The starting design is an 84-residue minibinder that lies against a bacterial DUF302 domain-containing protein, mostly through its third and fourth helices. Every effect on binding described here, like every structure, is computed, and none has been measured. Each round alters the baseline, the best design so far, and a variant replaces it only if it is predicted to bind better.

Target sequence: MFITVRSRKPIGEVRQRFEDASAARKFGVQGIHNVTATLQGKGLVFDRKLYIYEICNPGYAKKVLDANIRISTALPCRVSIYVDGDDVVLETLKPTMLLPMFNEPALEGTANEVETAITAIMQEAAK
Starting binder sequence: GLSEEERREAFEELEELLRELFEEVDPDALDFMEDVLRAAEESPEGLREALRRLMVYAEENLTPEEAQKFDQRLYEFKRKYGLI

The two are predicted to dock like this:
């Protein structure tokens, strides 16, 4: 399912803390998608704030890709940060729910490590 | 982290980026800009605090289109100095 963390801090602070926590844990930010700006730039009505962050730890990425190149279809890790009422929500698919779809039981430990790291990043961002 | 020389260079680039941005987007934010630059100059932790304040400012004061341009410029700065 999902890892979901909520914060009452402003989304700008949550975003910056997320970037800092990601870098501290060796998850480089490879991309930031301002979905609101993109949709509005196409003339669509979309009034909520939504960012999609792409983050990657090269060591974990290489390990899973060495085992099964098809896992590239699920990389990089994507974390959504969006406003929901008075809250800012950080949300991502659980690596431990996603990786088994590739039938690589030897990666169960790696999936747990990635999930633990991403959870810690998201919790630190929300503080 | 950044060496002392790298941090000084980063501060100078941040100052230039903020002056360009505030002139384009919100020229009346001089007091905010001065506070941010002072924090960034004081220490590596001050630089992180400055970045947090800038992100809050952008989300609260810019249109989504303006915020997207600001984010791109700031992302490039952060990448250059290993801050992201």
């Amino acid at each position: 399912m999902f890892i979901t963390v909520r914060s009452r801090k402003p989304i700008g602070e949550v975003r910056q803390r997320f970037e800092d926590a990601s870098a501290a844990r060796k998850f480089g930010v490879q991309g930031i998608h301002n979905v609101t700006a993109t949709l509005q730039g196409k003339g669509l009505v979309f009034d909520r704030k939504l960012y999609i962050y792409e983050i990657c730890n090269p060591g974990y990425a290489k390990k899973v890709l060495d085992a099964n190149i098809r896992i590239s279809t699920a990389l990089p890790c994507r974390v959504s940060i969006y406003v929901d009422g008075d809250d800012v929500v950080l949300e991502t698919l659980k690596p431990t729910m996603l990786l088994p779809m590739f039938n690589e039981p030897a990666l169960e430990g790696t999936a747990n490590e990635v999930e633990t790291a991403i959870t810690a990043i998201m919790q630190e961002a929300a503080k | 982290g950044l060496s002392e020389e790298e941090r000084r260079e980063a501060f100078e680039e941040l100052e230039e980026l903020l002056r360009e941005l505030f002139e384009e987007v919100d020229p009346d934010a001089l007091d905010f800009m001065e506070d941010v630059l002072r924090a960034a100059e004081e220490s590596p932790e001050g630089l992180r605090e400055a970045l947090r304040r800038l992100m809050v400012y952008a989300e609260e004061n810019l249109t989504p289109e303006e915020a997207q341009k600001f984010d791109q410029r700031l992302y490039e700065f952060k990448r250059k100095y290993g801050l992201i």

On the binder's helix 3, L51, R52, M55 and V56 lie along the target's first helix, touching residues from P10 to R17. E59, at the far end of that row, forms salt bridges with the target's R15 and K49, hydrogen-bonds to Y51, and makes a further hydrogen bond to K49 through its own backbone. On helix 4, P64 and Q68 cover T36, A37 and N34 of the target, D71 pairs with R15, Y75 hydrogen-bonds to the backbone of V29, and K78 reaches Q16 and E19. The C-terminal I84 rests on E19 and V29.

When R52->F, E59->R, R79->L and I84->V are introduced together into the baseline, binding to the target is predicted to weaken greatly, so the baseline stays. In the baseline, binder E59 answers two positive target residues, R15 and K49. An arginine there would bring a third positive charge, which probably repels them. The model finds no reliable placement for this variant, so its new contacts cannot be read, and the other three substitutions may share the blame.

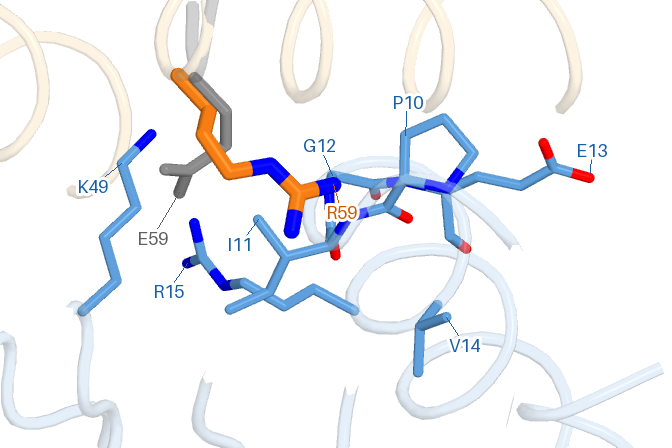
Binder E59->R near target R15 and K49, with the old side chain in gray, the new one in orange and the target in blue, the variant laid onto the earlier pose. Each close-up shows one of several predicted models, with close polar atoms joined by dashes; the text follows the consensus of the predictions, so the two can differ.

Within the binder, the combined change E59->V, E60->L and D71->I is predicted to decrease affinity for the target sharply, and it is not kept. E59 and D71 both form salt bridges with the target's R15, and E60 only grazes P10. Valine and isoleucine carry no charge, so R15 and K49 would lose their acidic partners, a likely reason for the drop. Again no trustworthy pose emerges.

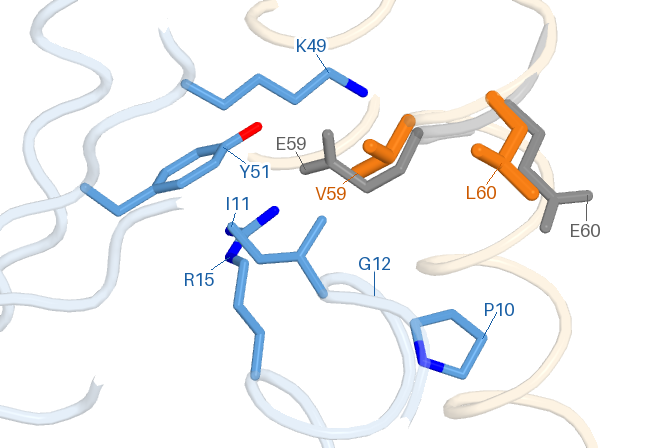
Binder E59->V and E60->L, laid onto the earlier pose beside target P10, R15, K49 and Y51.

It is R48->Q, L51->F, Q68->N and L83->P whose consequences for binding are reported here: binding is predicted to worsen by a large margin, and the baseline is unchanged. L51 sits on the target's Q16 and Q68 on N34 and A37, while R48 and L83 make only light contact near D20. Asparagine keeps glutamine's amide but is shorter, so it may reach N34 and A37 less well. With no dependable pose, the four effects cannot be separated.

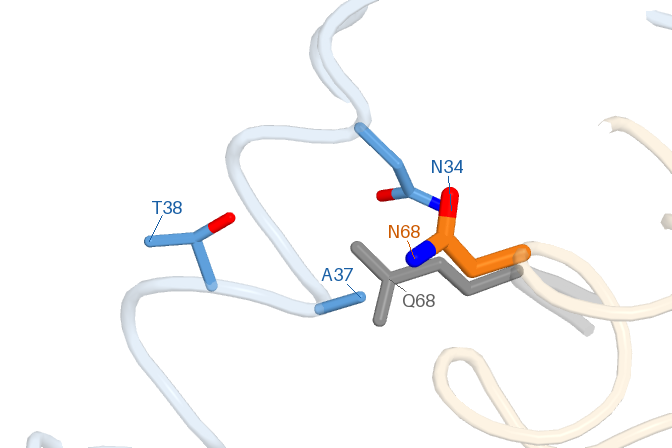
Binder Q68->N facing target N34, A37 and T38.

With D71->S and L83->R on the binder, affinity is predicted to fall far below that of the baseline, which carries on. D71 in helix 4 holds the target's R15 by a salt bridge. Serine is polar but uncharged and cannot replace that pairing, which may explain much of the loss. L83 touches D20 and A23 only lightly, and what an arginine does there is not resolved.

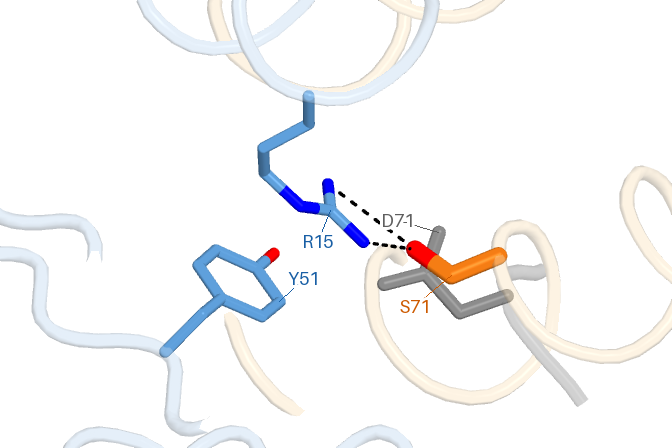
Binder D71->S near target R15 and Y51.

For the variant R52->G, D71->E and Y75->P, the prediction is a binder much looser than the baseline, so none of the three is retained. Glutamate preserves the negative charge opposite R15, but glycine removes the side chain that lies over Q16 and R17. Proline removes the tyrosine that bonds to the backbone of V29 and touches I32. Proline also fits poorly inside a helix, so Y75->P is a plausible culprit, though the round does not isolate it.

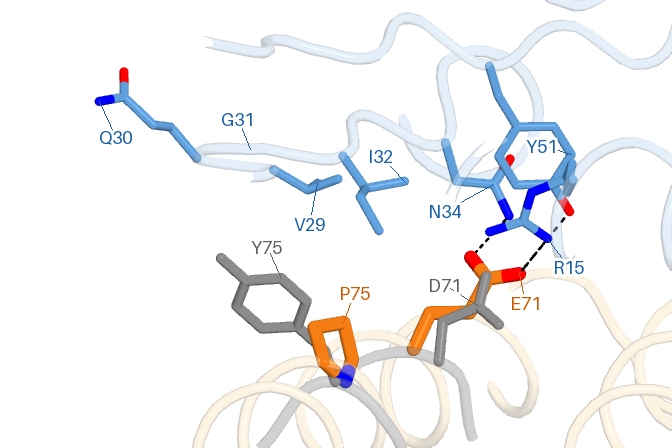
Binder D71->E and Y75->P near target R15, V29 and I32.

Swapped into the baseline, the set M55->W, P64->W, A67->H and K78->N is predicted to impair binding severely; the baseline stands. M55 fits against G12, R15 and Q16 of the target, and P64 against T36 and A37. Two tryptophans are much bulkier and may not fit in those spaces. Asparagine also lacks the charge with which K78 pairs with E19. The model settles on no clear arrangement, leaving the shares of blame open.

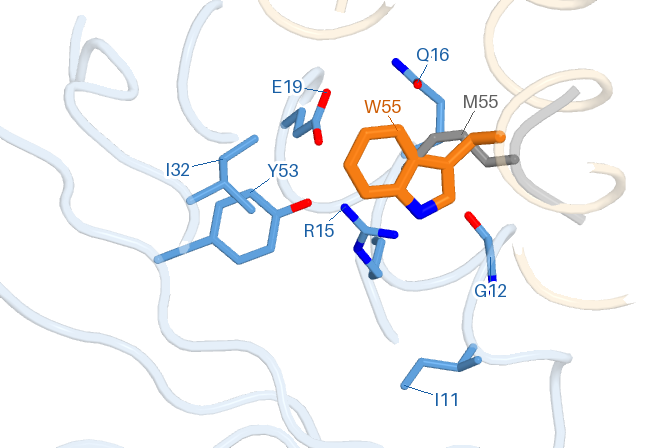
Binder M55->W, laid onto the earlier pose beside target G12, R15 and Q16.

When E59->V and P64->M enter the baseline, binding to the target is predicted to weaken greatly, and both are dropped. Valine can still offer a greasy surface to I11, but not a charge to R15 and K49, nor a side-chain hydrogen bond to Y51. That loss is the likelier cause, although methionine also replaces the compact proline over T36 and A37, and no reliable pose shows how it sits.

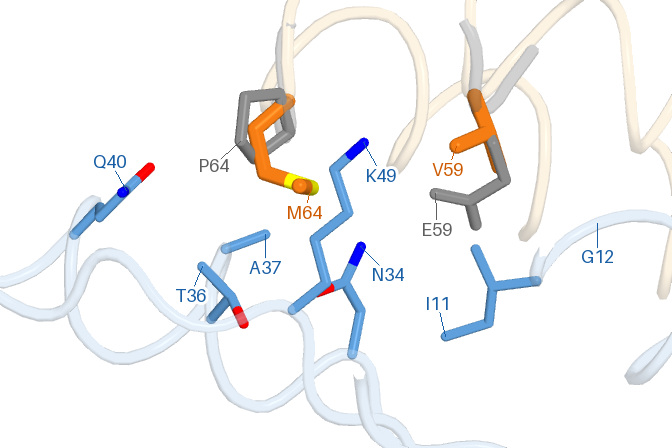
Binder E59->V and P64->M near target I11, K49, T36 and A37.

Within the binder, the paired change E60->L and L83->Y is predicted to decrease affinity for the target by a large amount, and the baseline remains. Here the contacts can be read, but they explain little. L60 loses a faint touch on P10, and Y83 keeps the same light contact with D20 and A23 that leucine had. Elsewhere, L51 loses its hold on Q16 and R52 its contact with R17. Why such modest changes should cost so much is unclear.

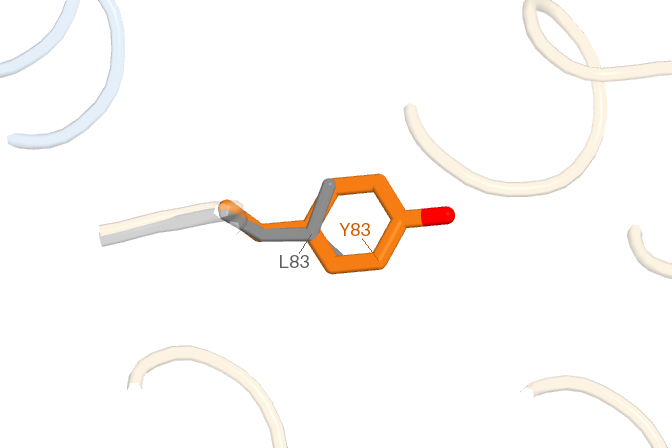
Binder L83->Y, with no target residue close enough to be drawn.

It is M33->K and A67->M whose consequences for binding are reported here: binding is predicted to improve, and the pair becomes part of the baseline. K33 is on helix 2, away from the target. M67, on helix 4, lightly touches R15, N34 and Y51, where alanine reached only N34. The longer, flexible side chain may help by covering more surface, and nearby Q68 gains a hydrogen bond to T38. The share owed to K33 is unknown.

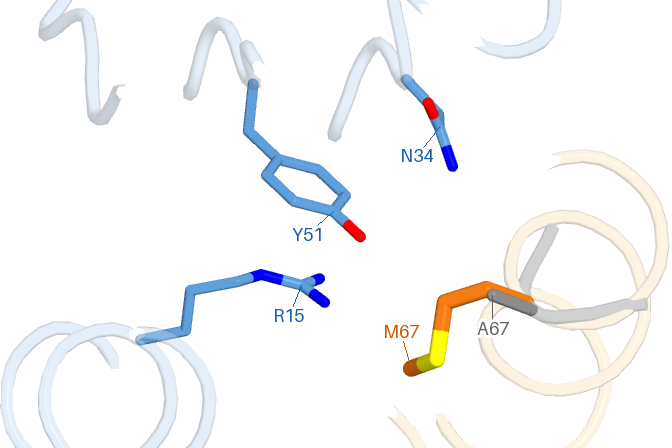
Binder A67->M near target R15, N34 and Y51.

With L51->E, P64->F and D71->E on the binder, affinity is predicted to drop far below that of the new baseline, which is kept. L51 gives Q16 a greasy neighbor, and P64 now covers Q40 as well as T36 and A37. Glutamate at 71 retains the charge that pairs with R15, so lost charge cannot be the explanation there. Phenylalanine's bulk at 64 is one possible cause, but no firm pose confirms it.

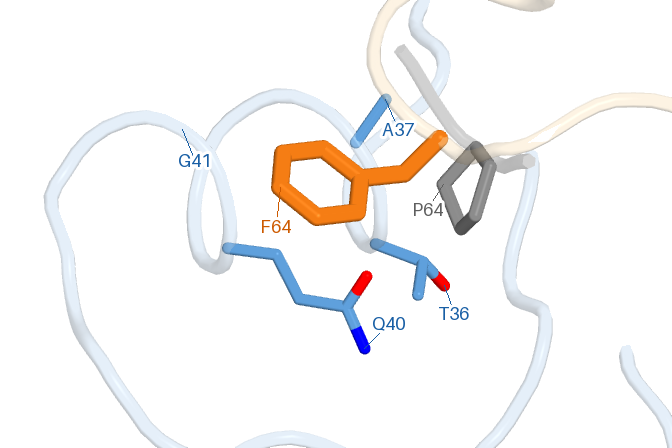
Binder P64->F near target T36, A37 and Q40.

For the variant R52->W, E59->V and M67->F, the prediction is a binder much looser than the baseline, so all three are discarded. In this baseline R52 also forms a salt bridge with the target's D20, and E59 still pairs with R15 and K49. Tryptophan and valine are both uncharged, so the variant would give up charged pairings at two positions, probably a heavy cost. The effect of phenylalanine at 67 cannot be told apart.

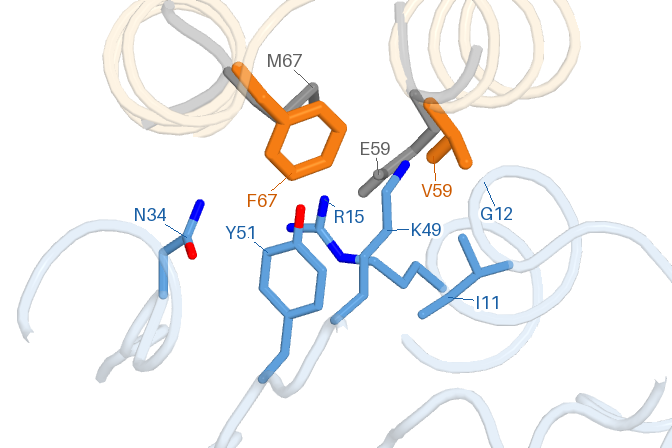
Binder E59->V and M67->F, laid onto the earlier pose near target R15, N34, K49 and Y51.

Swapped into the baseline, the trio P64->F, D71->Q and Y75->K is predicted to impair binding severely, and the baseline holds. Glutamine at 71 is close to glutamate in size but has no charge to offer R15. Lysine at 75 replaces the tyrosine ring that lies against V29 and bonds to its backbone. The missing charge is a reasonable suspect, with the bulky phenylalanine at 64 another.

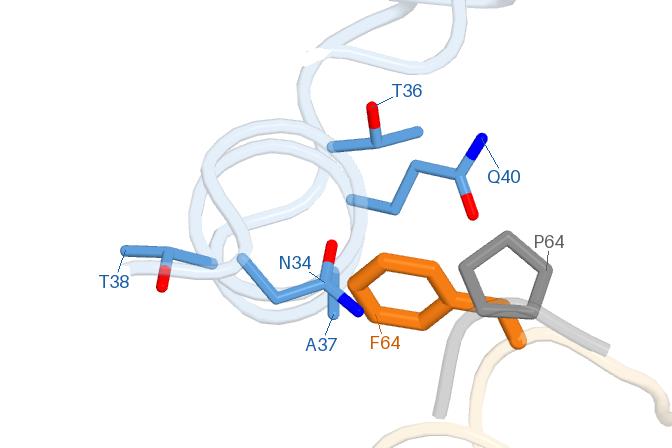
Binder P64->F, laid onto the earlier pose beside target T36, A37 and Q40.

When R48->K, M55->N and I84->E are introduced into the baseline, binding to the target is predicted to weaken greatly, and the baseline is untouched. The pose is readable. K48 keeps only a light touch on D20 in place of arginine's salt bridge, N55 holds G12 but loses R15 and Q16, and E84 leaves E19 and V29 for slight contact with D20 and A23. Y75 also loses V29, and Q68 its bond to T38. An acid at 84, near acidic E19 and D20, is probably unwelcome.

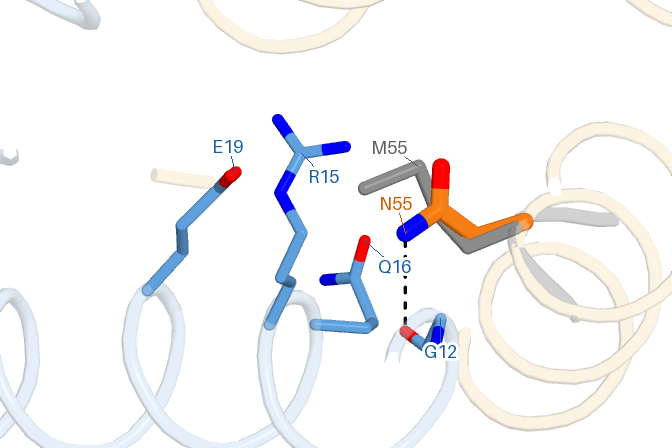
Binder M55->N near target G12, R15 and Q16.

Within the binder, the combined change L17->I, D26->G, D31->A and T63->D is predicted to increase affinity for the target, and all four join the baseline. None of these positions touches the target before or after, and Q68 even loses its hydrogen bond to T38. The contacts therefore do not explain the gain. An effect on the binder's own fold is possible, but nothing here shows it.

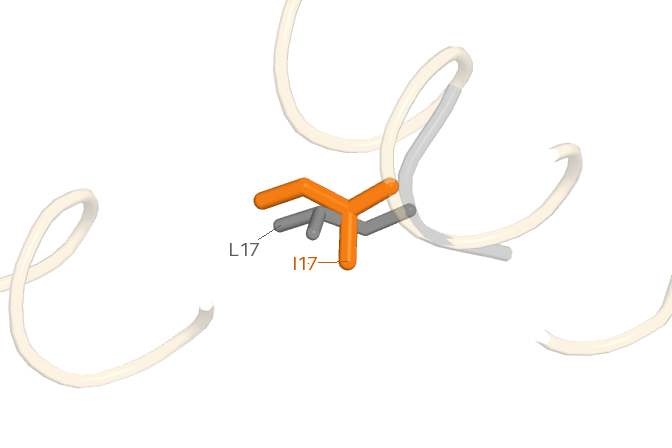
Binder L17->I, with no target residue close enough to be drawn.

It is E59->Q, E65->Y, L83->Q and I84->V whose consequences for binding are reported here: binding is predicted to worsen by a large margin, and the baseline stays. Q59 is informative. It still touches I11, G12 and Y51 and keeps its hydrogen bonds to K49 and Y51, but both salt bridges are gone, which suggests that the charge itself matters. Other losses accompany it: V84 only brushes E19 and A23, Q83 touches nothing, and L51 leaves Q16.

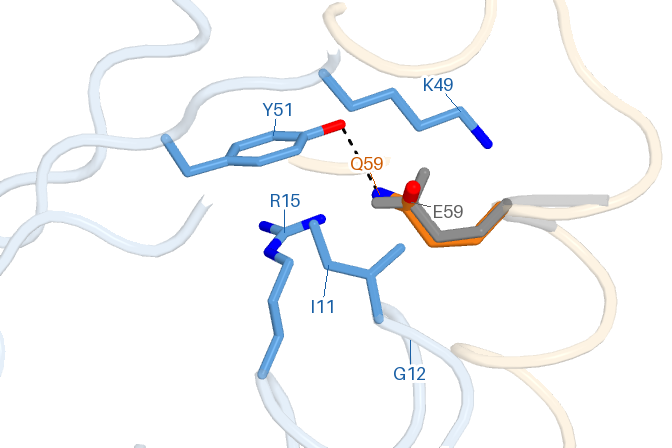
Binder E59->Q near target R15, K49 and Y51.

With E59->W, E65->L, Q68->Y and D71->K on the binder, affinity is predicted to fall far below that of the baseline, and none is adopted. Tryptophan cannot supply the charge that E59 gives R15 and K49, and lysine at 71 would set a positive charge against R15. Repulsion is thus a likely contributor. Tyrosine also replaces the glutamine over N34 and A37, with no reliable pose to show the result.

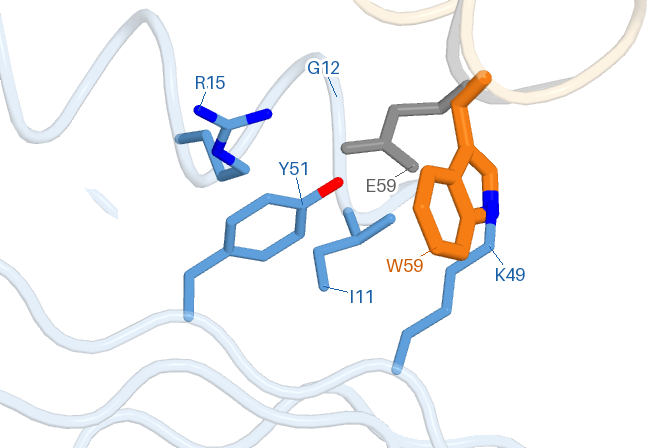
Binder E59->W, laid onto the earlier pose beside target R15, K49 and Y51.

For the variant A10->M, L21->F and E65->Q, the prediction is a tighter binder than the baseline, and it becomes the new one. M10 and F21 are on helix 1, clear of the target. At 65, a faint touch on A37 becomes a hydrogen bond from the glutamine side chain to the A37 backbone, a likely help, although E59 loses its contact with G12. How much the two helix 1 substitutions add is not known.

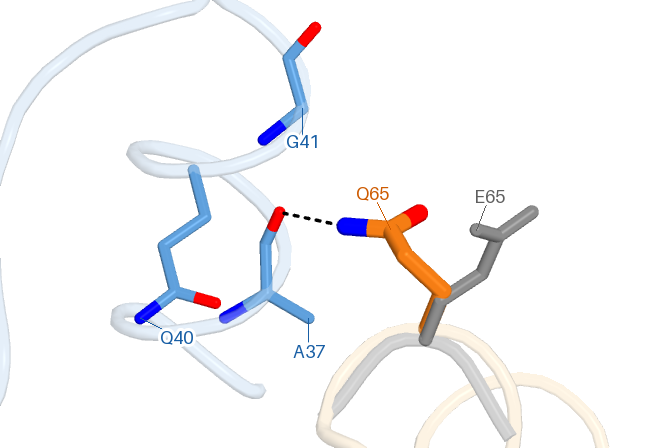
Binder E65->Q near target A37, Q40 and G41.

Swapped into the baseline, the set V36->I, E41->A and P64->A is predicted to leave binding essentially unaltered, so the baseline is not replaced. I36 and A41 are on helix 2, away from the target. A64 still rests on T36 and A37 and gives up only Q40. A small side chain at 64 thus seems adequate, unless the helix 2 substitutions hide a small loss.

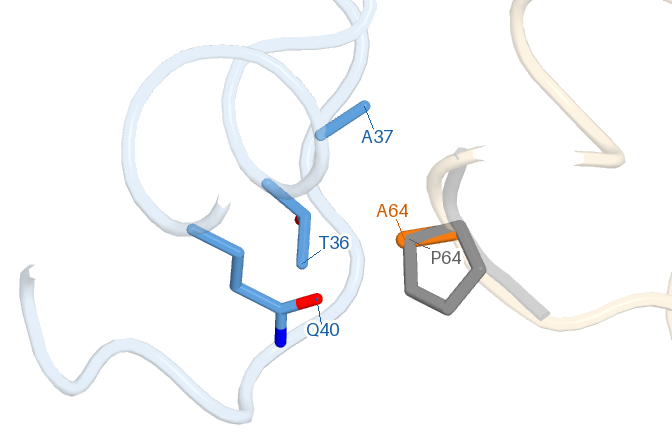
Binder P64->A near target T36, A37 and Q40.

When R48->Q, K78->M and L83->I are introduced into the baseline, binding to the target is predicted to weaken greatly, and the baseline remains. Methionine is similar in length to lysine but uncharged. It merely brushes Q16 and E19, losing the hydrogen bond to one and the salt bridge to the other, a probable reason for the decline. Q48 and I83 lose their light contact with D20, and I84 comes away from E19 and V29.

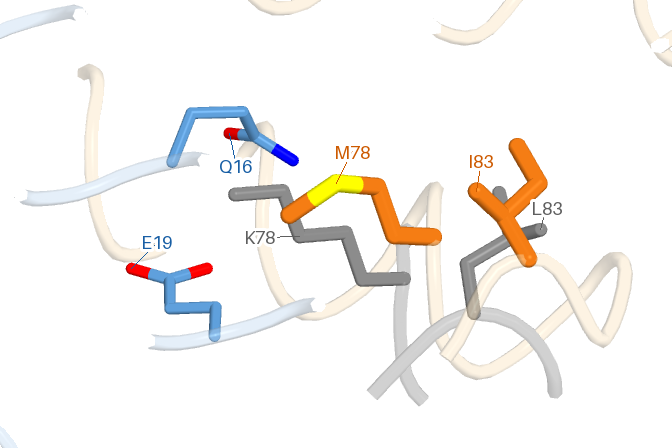
Binder K78->M and L83->I near target Q16 and E19.

The best design overall is the one that entered this last round, carrying M33->K, A67->M, L17->I, D26->G, D31->A, T63->D, A10->M, L21->F and E65->Q. It is predicted to bind far better than the starting design, while keeping nearly all of the original contacts.

Final binder sequence: GLSEEERREMFEELEEILREFFEEVGPDALAFKEDVLRAAEESPEGLREALRRLMVYAEENLDPQEMQKFDQRLYEFKRKYGLI

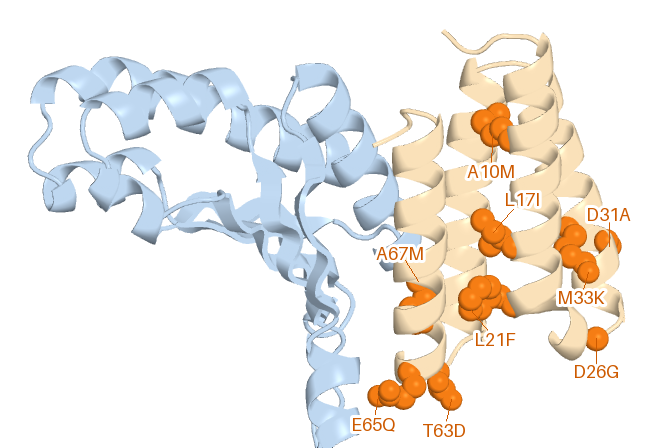
The whole final complex, with the target in pale blue, the binder in pale orange and the side chains that differ from the start as orange spheres.

What this target wants, according to the predictions, is a binder whose charges match its own. Its R15 and K49 favor an acid at binder position 59: arginine, valine, glutamine and tryptophan there all appear in variants that fare much worse. D71 also suits R15, but even glutamate appears only in losing sets, so the right charge may not be enough. At 78, near E19, a lysine is favored over asparagine or methionine. Between these charges, the predictions favor keeping L51 and M55 along the target's first helix, Y75 at V29 and I84 beside E19 and V29. Position 64 seems to want something small, proline or alanine, and position 65 a glutamine that can bond to the backbone of A37. Methionine at 67 comes with a gain, whereas histidine and phenylalanine come only with losses. The things to avoid are positive charge facing R15 and K49, negative charge near E19 and D20, and large side chains over T36 and A37. Every round combines substitutions, so these preferences are inferences, and the gains from positions away from the target remain unexplained.